The target is the sporulation initiation factor Spo0A C-terminal domain-containing protein from Ruminococcus sp.

Target sequence, which may be one domain of the protein: MKNIIKEAAKQNNVSVKEVHREIGAAIDEGMKCTDPYAIEFWKQFGGKKPTVEQFLKALSACVSSEISKA

Starting nanobody, numbered sequentially along the chain: QVQLQESGGGLVQAGGSLRLSCTVSGRTSSTYAIGWFRQAAGKGREFVAAMISHTGVAYHTDSVKGRFTISKDSAKNTMYLQMNSLKPEDTAVYYCAHGNAIVFLRRPEEYDNWGQGTQVTVSS

A model of the two together, with the target as the first chain:
């Protein structure tokens, strides 16, 4: 959902630009990780840093798949 | 109702290793992050590490980077904190936490559910 950034900004009383920056920093940190699961996740972006929007889309797909156990 | 239970704490000599576990149980509609925090006596909760669920995206505070590794068992709803090269300064109660946060993962207020904590004591 494209409103994830707006919701985080509202809940944390910060600007949308600040939320975007924080997610970008989290991507930077995560891409430095050498864990096999991190490496597999990042492969879907062809070795390039995804945009924040691309990252959030990929994350939403993963989370929905995981939490749909009945 | 989401419930978190930490385990794996204990007494260990400096330079030793421990693996903490955080088991998530109950029904959940979404989970974006599992975080590890610690609280030494007389101090507030300090961010240790977090992982965005299912992605392997992980963040560690500088003082534990290279020594602690957060991981997940995909066959269970269990998150691990592997702690190597332990120092007396790592002595604390360690808490796992769960929330829908994607941003500001180092802030305790971003997490909705907390475990009861597990004591880690590192002797010199």
């Amino acid at each position: 959902m494209k409103n994830i950034i707006k919701e985080a900004a509202k809940q944390n009383n910060v600007s949308v630009k600040e939320v975007h920056r924080e997610i970008g920093a989290a991507i930077d940190e995560g891409m430095k990780c050498t864990d096999p699961y991190a490496i597999e996740f990042w492969k879907q972006f062809g070795g390039k840093k995804p945009t924040v929007e691309q990252f959030l889309k990929a994350l939403s797909a993963c989370v929905s798949s995981e939490i749909s156990k009945a | 109702q989401v419930q978190l239970q930490e385990s794996g704490g204990g007494l260990v000599q400096a330079g030793g290793s421990l693996r903490l576990s955080c088991t998530v149980s109950g029904r959940t509609s979404s989970t974006y992050a599992i975080g590890w925090f610690r609280q030494a006596a007389g101090k507030g909760r300090e961010f240790v590490a977090a992982m965005i669920s299912h992605t392997g995206v992980a963040y560690h505070t500088d003082s534990v980077k290279g020594r602690f590794t957060i991981s997940k068992d995909s066959a269970k709803n269990t998150m691990y904190l592997q702690m190597n090269s332990l120092k007396p300064e790592d002595t604390a109660v360690y808490y796992c936490a769960h929330g829908n946060a994607i941003v500001f993962l180092r802030r305790p207020e971003e997490y909705d559910n907390w475990g009861q904590g597990t004591q880690v004591t590192v002797s010199s």

Every structure and every effect on binding described here was computed, not measured.

The first candidate made the change T31D in the nanobody's CDR1 loop. Given this change, the model expected essentially unaltered binding. Thr31 had only grazed the target's Val63, and the aspartate found no steady partner, although the binder's Val103 picked up a contact with the target's Ala8. There seemed to be little to lose here, and the starting design remained the current lead.

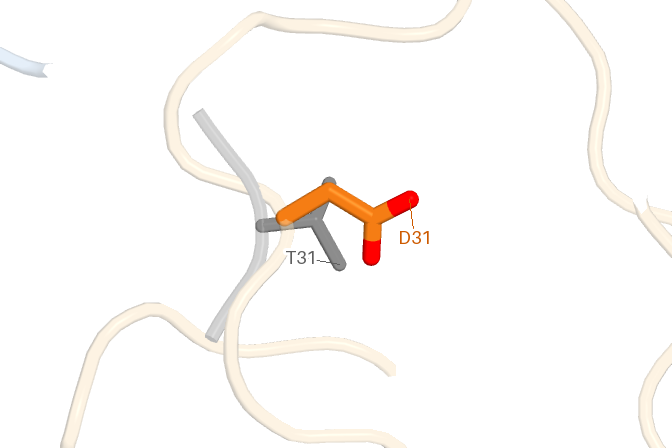
T31D with the old binder overlaid on the new pose, old side chain gray and new orange; target residues, blue in these close-ups, are too distant to appear. Throughout, dashed lines are the polar contacts of just the one model drawn; some don't hold up in repeat predictions, and the text doesn't count them.

With T31M in CDR1 and I102V in CDR3, predicted binding stayed put. Methionine reached the target's Phe41, Leu59 and Cys62, while the shorter valine kept the target's Leu59 but let go of Leu56. The pose also shifted. A gain and a loss may have cancelled, but the pair could not be separated, and neither change was kept.

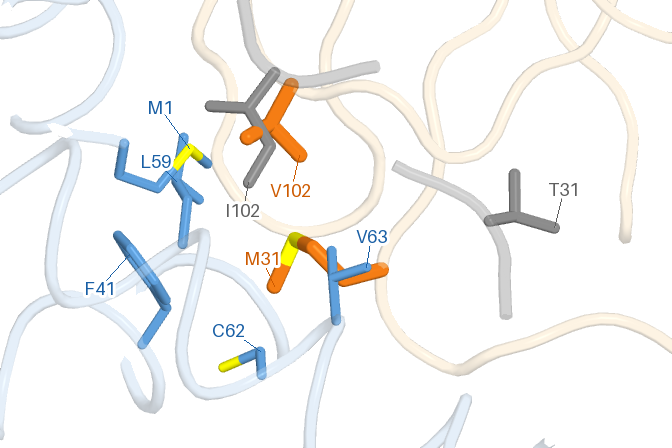
T31M and I102V near the target's Phe41, Leu59, Cys62 and Val63, with the old binder overlaid on the new pose.

Checked in silico, F104V in CDR3 looked like a wash. Phe104 had no steady target contact in the starting design, and valine settled against the target's Ala8. That small nonpolar contact brought no clear benefit, so the phenylalanine stayed.

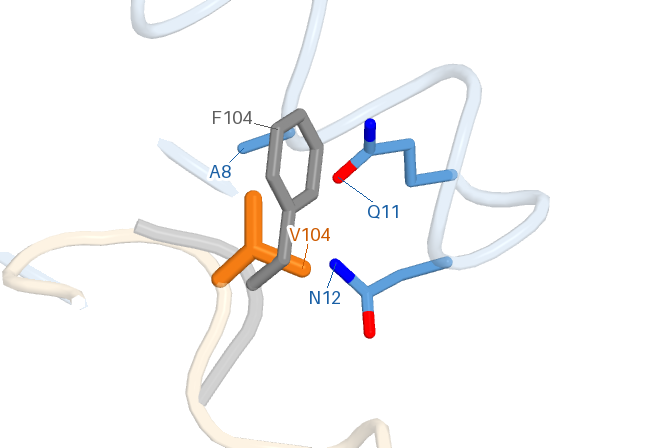
F104V near the target's Ala8, Gln11 and Asn12, with the old binder overlaid on the new pose.

The verdict on S30H, in CDR1, was a large predicted benefit. Neither serine nor histidine held a steady target contact, so the position's own contacts did not explain it. The gains came elsewhere: the binder's Thr31, Val103 and Phe104 now rested on the target's Val63, Ala8 and Val19, respectively. Histidine may have helped the loops seat differently. This candidate became the current lead.

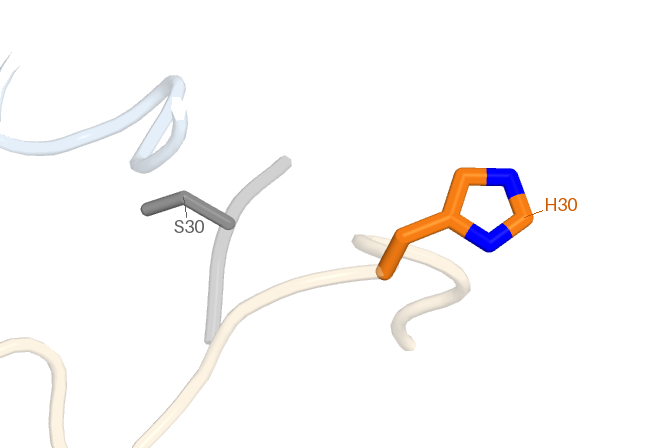
S30H with the old binder overlaid on the new pose and no target residue near enough to draw.

Swapping in E110S, in CDR3, gave a much weaker binder in the prediction. Glu110 had only brushed the target's Gln11, yet with serine the model could not place the nanobody confidently. So slight a contact hardly accounted for this, and the glutamate may instead have supported the loop's shape. It was retained.

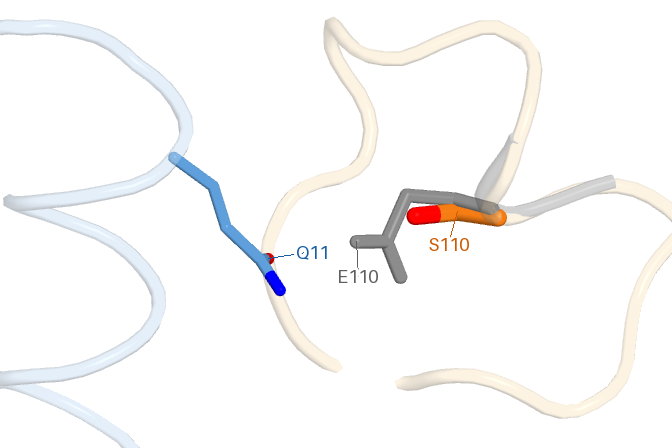
E110S beside the target's Gln11, with the variant overlaid on the earlier design's pose.

As for R107Y in CDR3, the binder was predicted to bind worse. Arg107 had hydrogen-bonded to the target's Gln11 and lain against both Gln11 and Asn12, whereas tyrosine kept only the Asn12 contact. A long, flexible hydrogen-bond donor probably suited these amide side chains better than a rigid ring. Arginine stayed.

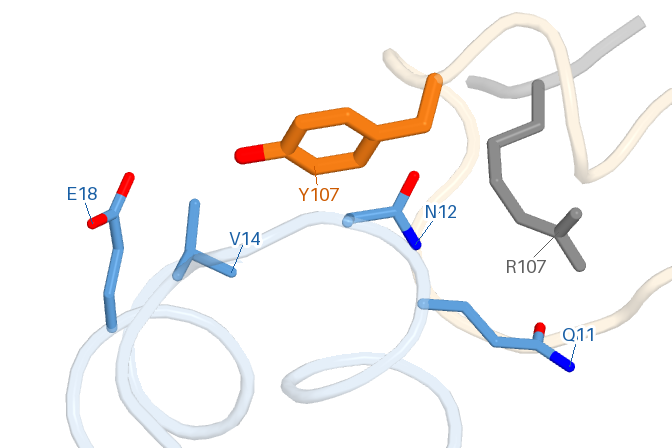
R107Y among the target's Gln11, Asn12, Val14 and Glu18.

Given S29L in CDR1, the model expected improved binding. Serine had made no steady contact, but leucine reached Glu66 and Ile67 in a helix near the target's C-terminus. Covering the isoleucine and the carbon stem of the glutamate plausibly outweighed a lost contact between the binder's Val103 and the target's Ala8. S29L joined S30H in the current lead.

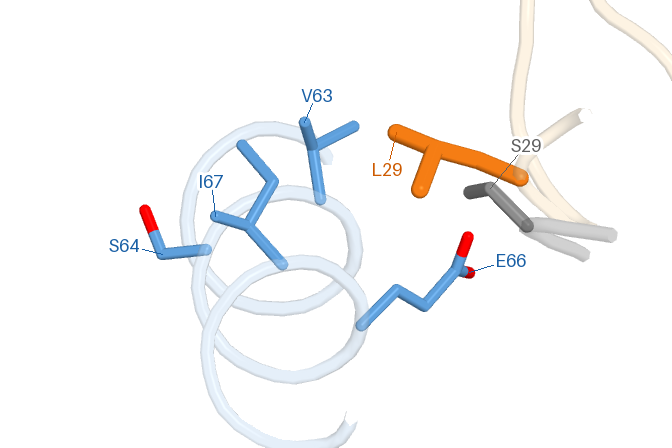
S29L alongside the target's Val63, Ser64, Glu66 and Ile67.

With F104E in CDR3, predicted binding fell sharply. In the current lead, Phe104 lay across the target's Asn12, Val19, Glu22 and Ile23, and replacing it left no reliable pose. Glutamate would put a negative charge against nonpolar side chains and close to another acid. Although valine had been tolerated before the ring was engaged, the position now appeared to matter, and the change was dropped.

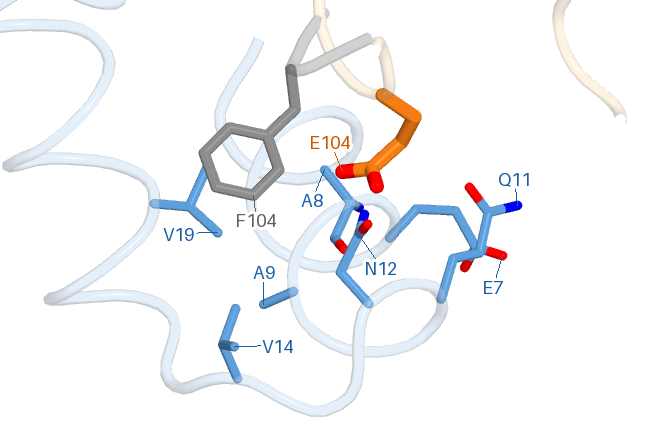
F104E near the target's Ala8, Gln11, Asn12 and Val19, with the variant overlaid on the earlier design's pose.

Checked in silico, I52L in CDR2 together with R107T in CDR3 looked like a major downgrade. Ile52 had pressed on the target's Leu59, but leucine only skimmed Phe55 and Leu59. Threonine lost the hydrogen bond to the target's Gln11 and scarcely reached it or Asn12. The binder's His54 also lost its backbone hydrogen bond with the target's Ala38, and the binder's Val103 left the target's Leu56. Either change could have been responsible, and neither was kept.

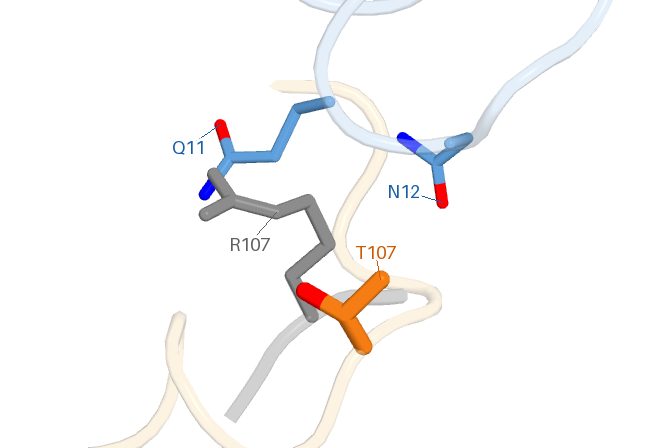
R107T beside the target's Gln11 and Asn12.

The computed verdict on T31H, in CDR1, was inconsequential. By now Thr31 touched the target's Val63 and hydrogen-bonded to Glu66, including through the backbone. Histidine exchanged those contacts for the target's Phe41, Leu59 and Cys62, while the backbone bond between the binder's His54 and the target's Ala38 disappeared. The trade seemed roughly even, and threonine stayed.

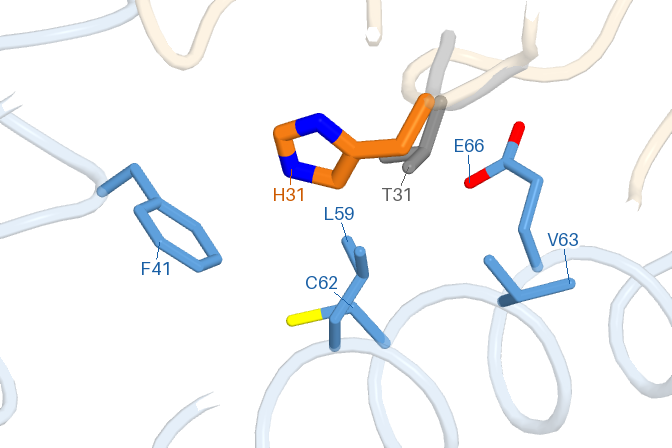
T31H among the target's Phe41, Leu59, Cys62, Val63 and Glu66.

Swapping in G56R, in CDR2, produced a far weaker predicted binder. Gly56 had sat just within reach of the target's Glu29, Gly30, Cys33 and Ala38. Arginine contacted Cys33, Asp35 and Ala38 and formed a salt bridge with Asp35. The binder's His54 gained the target's Phe41, but framework residue Ser74 lost the target's Tyr37. Glycine's small size or backbone freedom may have been worth more than a new charge pair, and it was retained.

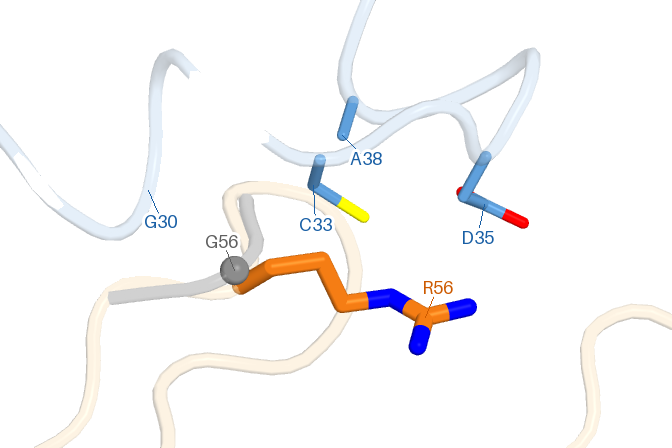
G56R beside the target's Gly30, Cys33, Asp35 and Ala38.

As for I52T in CDR2 with F104W in CDR3, the modelled binding was much worse. Threonine gave up the contact with the target's Leu59, while tryptophan kept all the phenylalanine's partners and added the target's Ala8. Elsewhere the binder's His54 gained the target's Phe41 and its Lys72 paired with the target's Asp35, but its Ser74 and Ile102 lost the target's Tyr37 and Ser60. The smaller, polar residue at 52 was a plausible culprit, though the bulkier ring could not be cleared. Both changes were discarded.

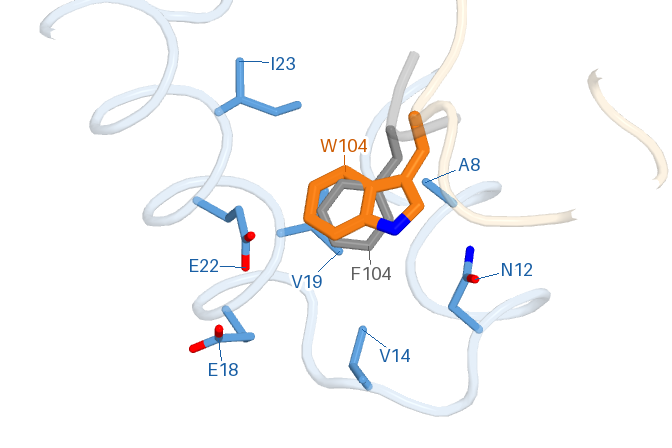
F104W near the target's Ala8, Asn12, Val19, Glu22 and Ile23.

Given V57F and Y59E, both in CDR2, the model expected diminished binding. Val57 had nestled against the target's Ala26, Trp42 and Phe55; phenylalanine added Ile23 and Ile27 but lost Trp42. Tyr59 had covered the target's Ile23 and Ala26, which glutamate hardly touched. The binder's Phe104 shifted from the target's Asn12 toward Glu7 and Ala8, and its Leu29 and Val103 lost the target's Ile67 and Leu56. Poorer nonpolar fit at either position could explain the result, and the current lead stood.

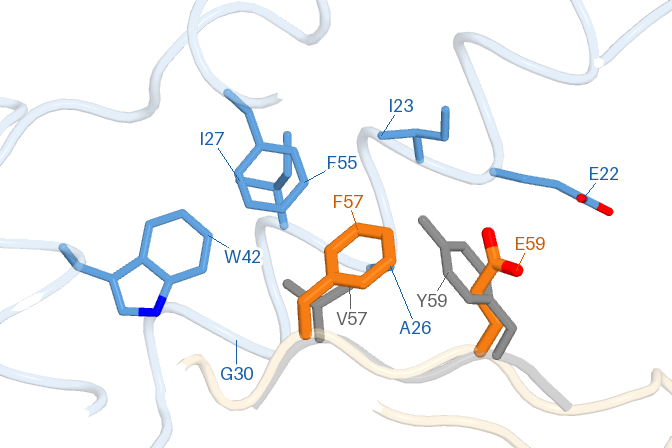
V57F and Y59E near the target's Glu22, Ile23, Ala26, Ile27, Trp42 and Phe55.

With A101E and I102L, both in CDR3, predicted binding went up. Position 101 had no steady target contact before or after. Leucine at 102 kept the target's Leu59 and released Ser60, while the binder's Ile52 gained the target's Phe55. The nonpolar center may have fitted together better, but neither change could be credited alone. Both were carried into the current lead.

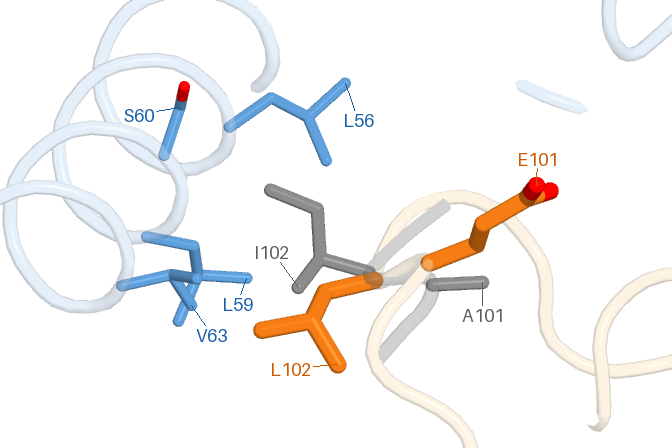
A101E and I102L, shown with the target's Leu56, Leu59, Ser60 and Val63.

Checked in silico, Y59V in CDR2 plus F104S in CDR3 looked like a steep downgrade. Valine came off the target's Ile23 and only grazed Glu22 and Ala26. Serine traded the phenylalanine's broad contact for a hydrogen bond to the target's Gln11. Both rings had covered the target's Ile23, and polar bonding apparently could not replace the lost surface. The pair was dropped.

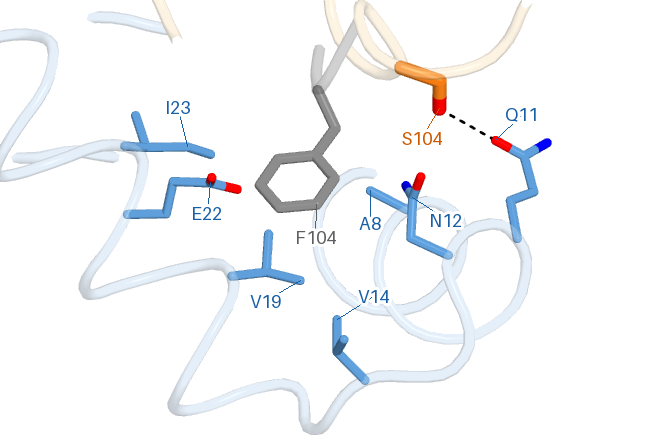
F104S near the target's Gln11, Asn12, Val19, Glu22 and Ile23.

The prediction for T31F, in CDR1, showed no meaningful difference. Like methionine and histidine before it, phenylalanine reached the target's Phe41, Leu59 and Cys62. It gave up threonine's contact with the target's Val63 and its hydrogen bonds to Glu66, which again suggested an even exchange. Threonine stayed.

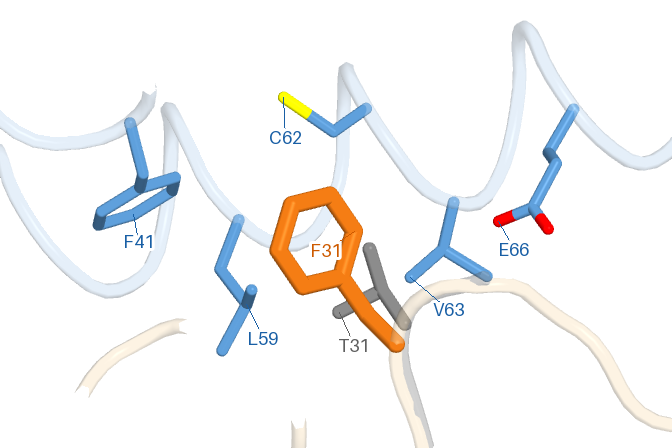
T31F among the target's Phe41, Leu59, Cys62, Val63 and Glu66.

Swapping in V57Q, in CDR2, left a much weaker binder by the model's estimate. Valine had fitted against the target's Ala26, Trp42 and Phe55, and with glutamine no convincing pose emerged. A longer side chain ending in a polar amide would probably struggle to satisfy its hydrogen bonds in such an oily spot. The change was rejected.

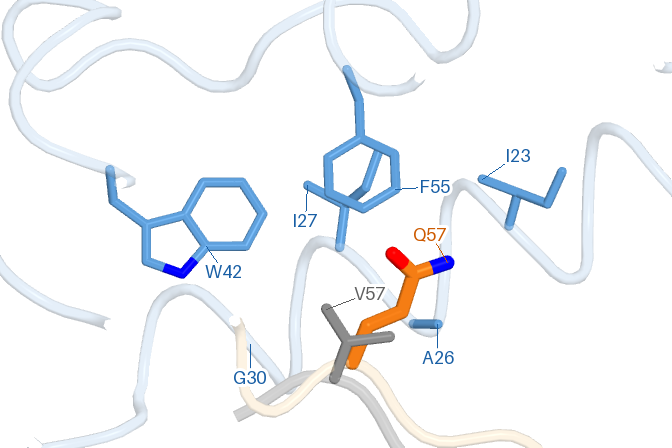
V57Q near the target's Ile23, Ala26, Ile27, Trp42 and Phe55.

As for R106P in CDR3, the binder was expected to bind far worse. Arg106 had formed a salt bridge with the target's Glu22, and the proline variant could not be positioned with confidence. Proline both removes the charge and restricts the backbone, so either effect may have mattered. Arginine was kept.

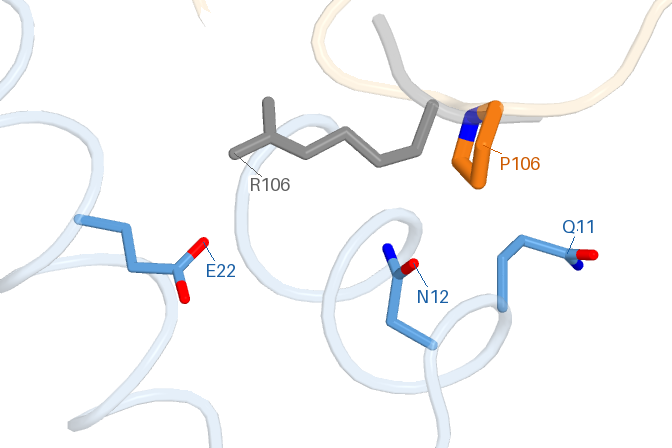
R106P near the target's Gln11, Asn12 and Glu22.

Given Y59A in CDR2, the model expected greatly diminished binding. Alanine made no steady contact where tyrosine had covered the target's Ile23 and Ala26. Other contacts moved too: the binder's Thr31 slid from the target's Val63 to Cys62, its Phe104 from Asn12 to Glu7, and its Ile52 lost Phe55 while its Leu102 gained Val63. This single change pointed to the tyrosine ring as an anchor, consistent with the earlier pairs that removed it. The current lead stood.

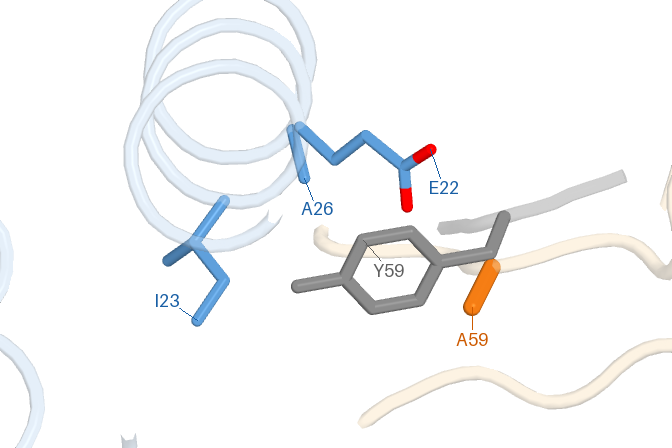
Y59A beside the target's Glu22, Ile23 and Ala26.

The best design overall carried S29L, S30H, A101E and I102L. It was predicted to bind far better than the starting nanobody, with a confidently modelled interface.

Final sequence: QVQLQESGGGLVQAGGSLRLSCTVSGRTLHTYAIGWFRQAAGKGREFVAAMISHTGVAYHTDSVKGRFTISKDSAKNTMYLQMNSLKPEDTAVYYCAHGNELVFLRRPEEYDNWGQGTQVTVSS

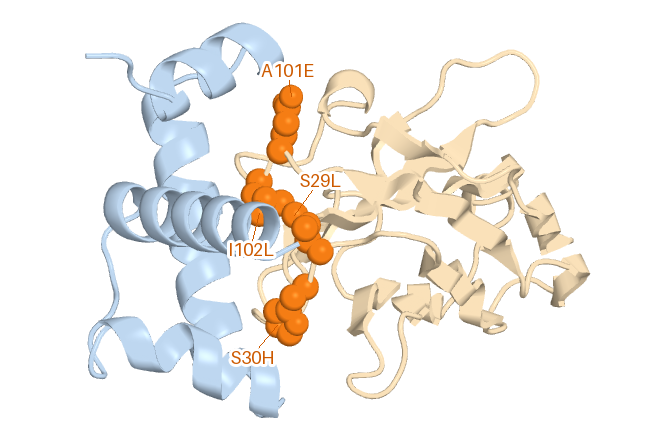
The whole final complex, with the target pale blue, the binder pale orange and side chains that differ from the start as orange spheres.

For this target, the predictions favor a close nonpolar fit against its helices. That means compact valine at binder position 57 against the target's Ala26, Trp42 and Phe55, isoleucine at 52 against Phe55 and Leu59, and leucine at 102 against Leu59, though the last two were only changed in pairs. Aromatic rings are favored at binder positions 59 and 104, with tyrosine covering the target's Ile23 and Ala26 and phenylalanine spanning Asn12, Val19, Glu22 and Ile23.

Around that center, the predictions favor the binder's Arg106 paired with the target's Glu22 and its Arg107 hydrogen-bonded to the target's Gln11. In CDR1 they favor Leu29 against the target's Glu66 and Ile67, and His30, which in the final model rested on the target's Tyr37 and made a backbone hydrogen bond to Glu66. Binder position 31 tolerated varied side chains without a clear gain.

The predictions argue against polar or charged replacements on the nonpolar contacts, shrinking the binder's Tyr59, or replacing either arginine. They also favor keeping the binder's Gly56 and Glu110, which hardly touched the target but proved costly to change.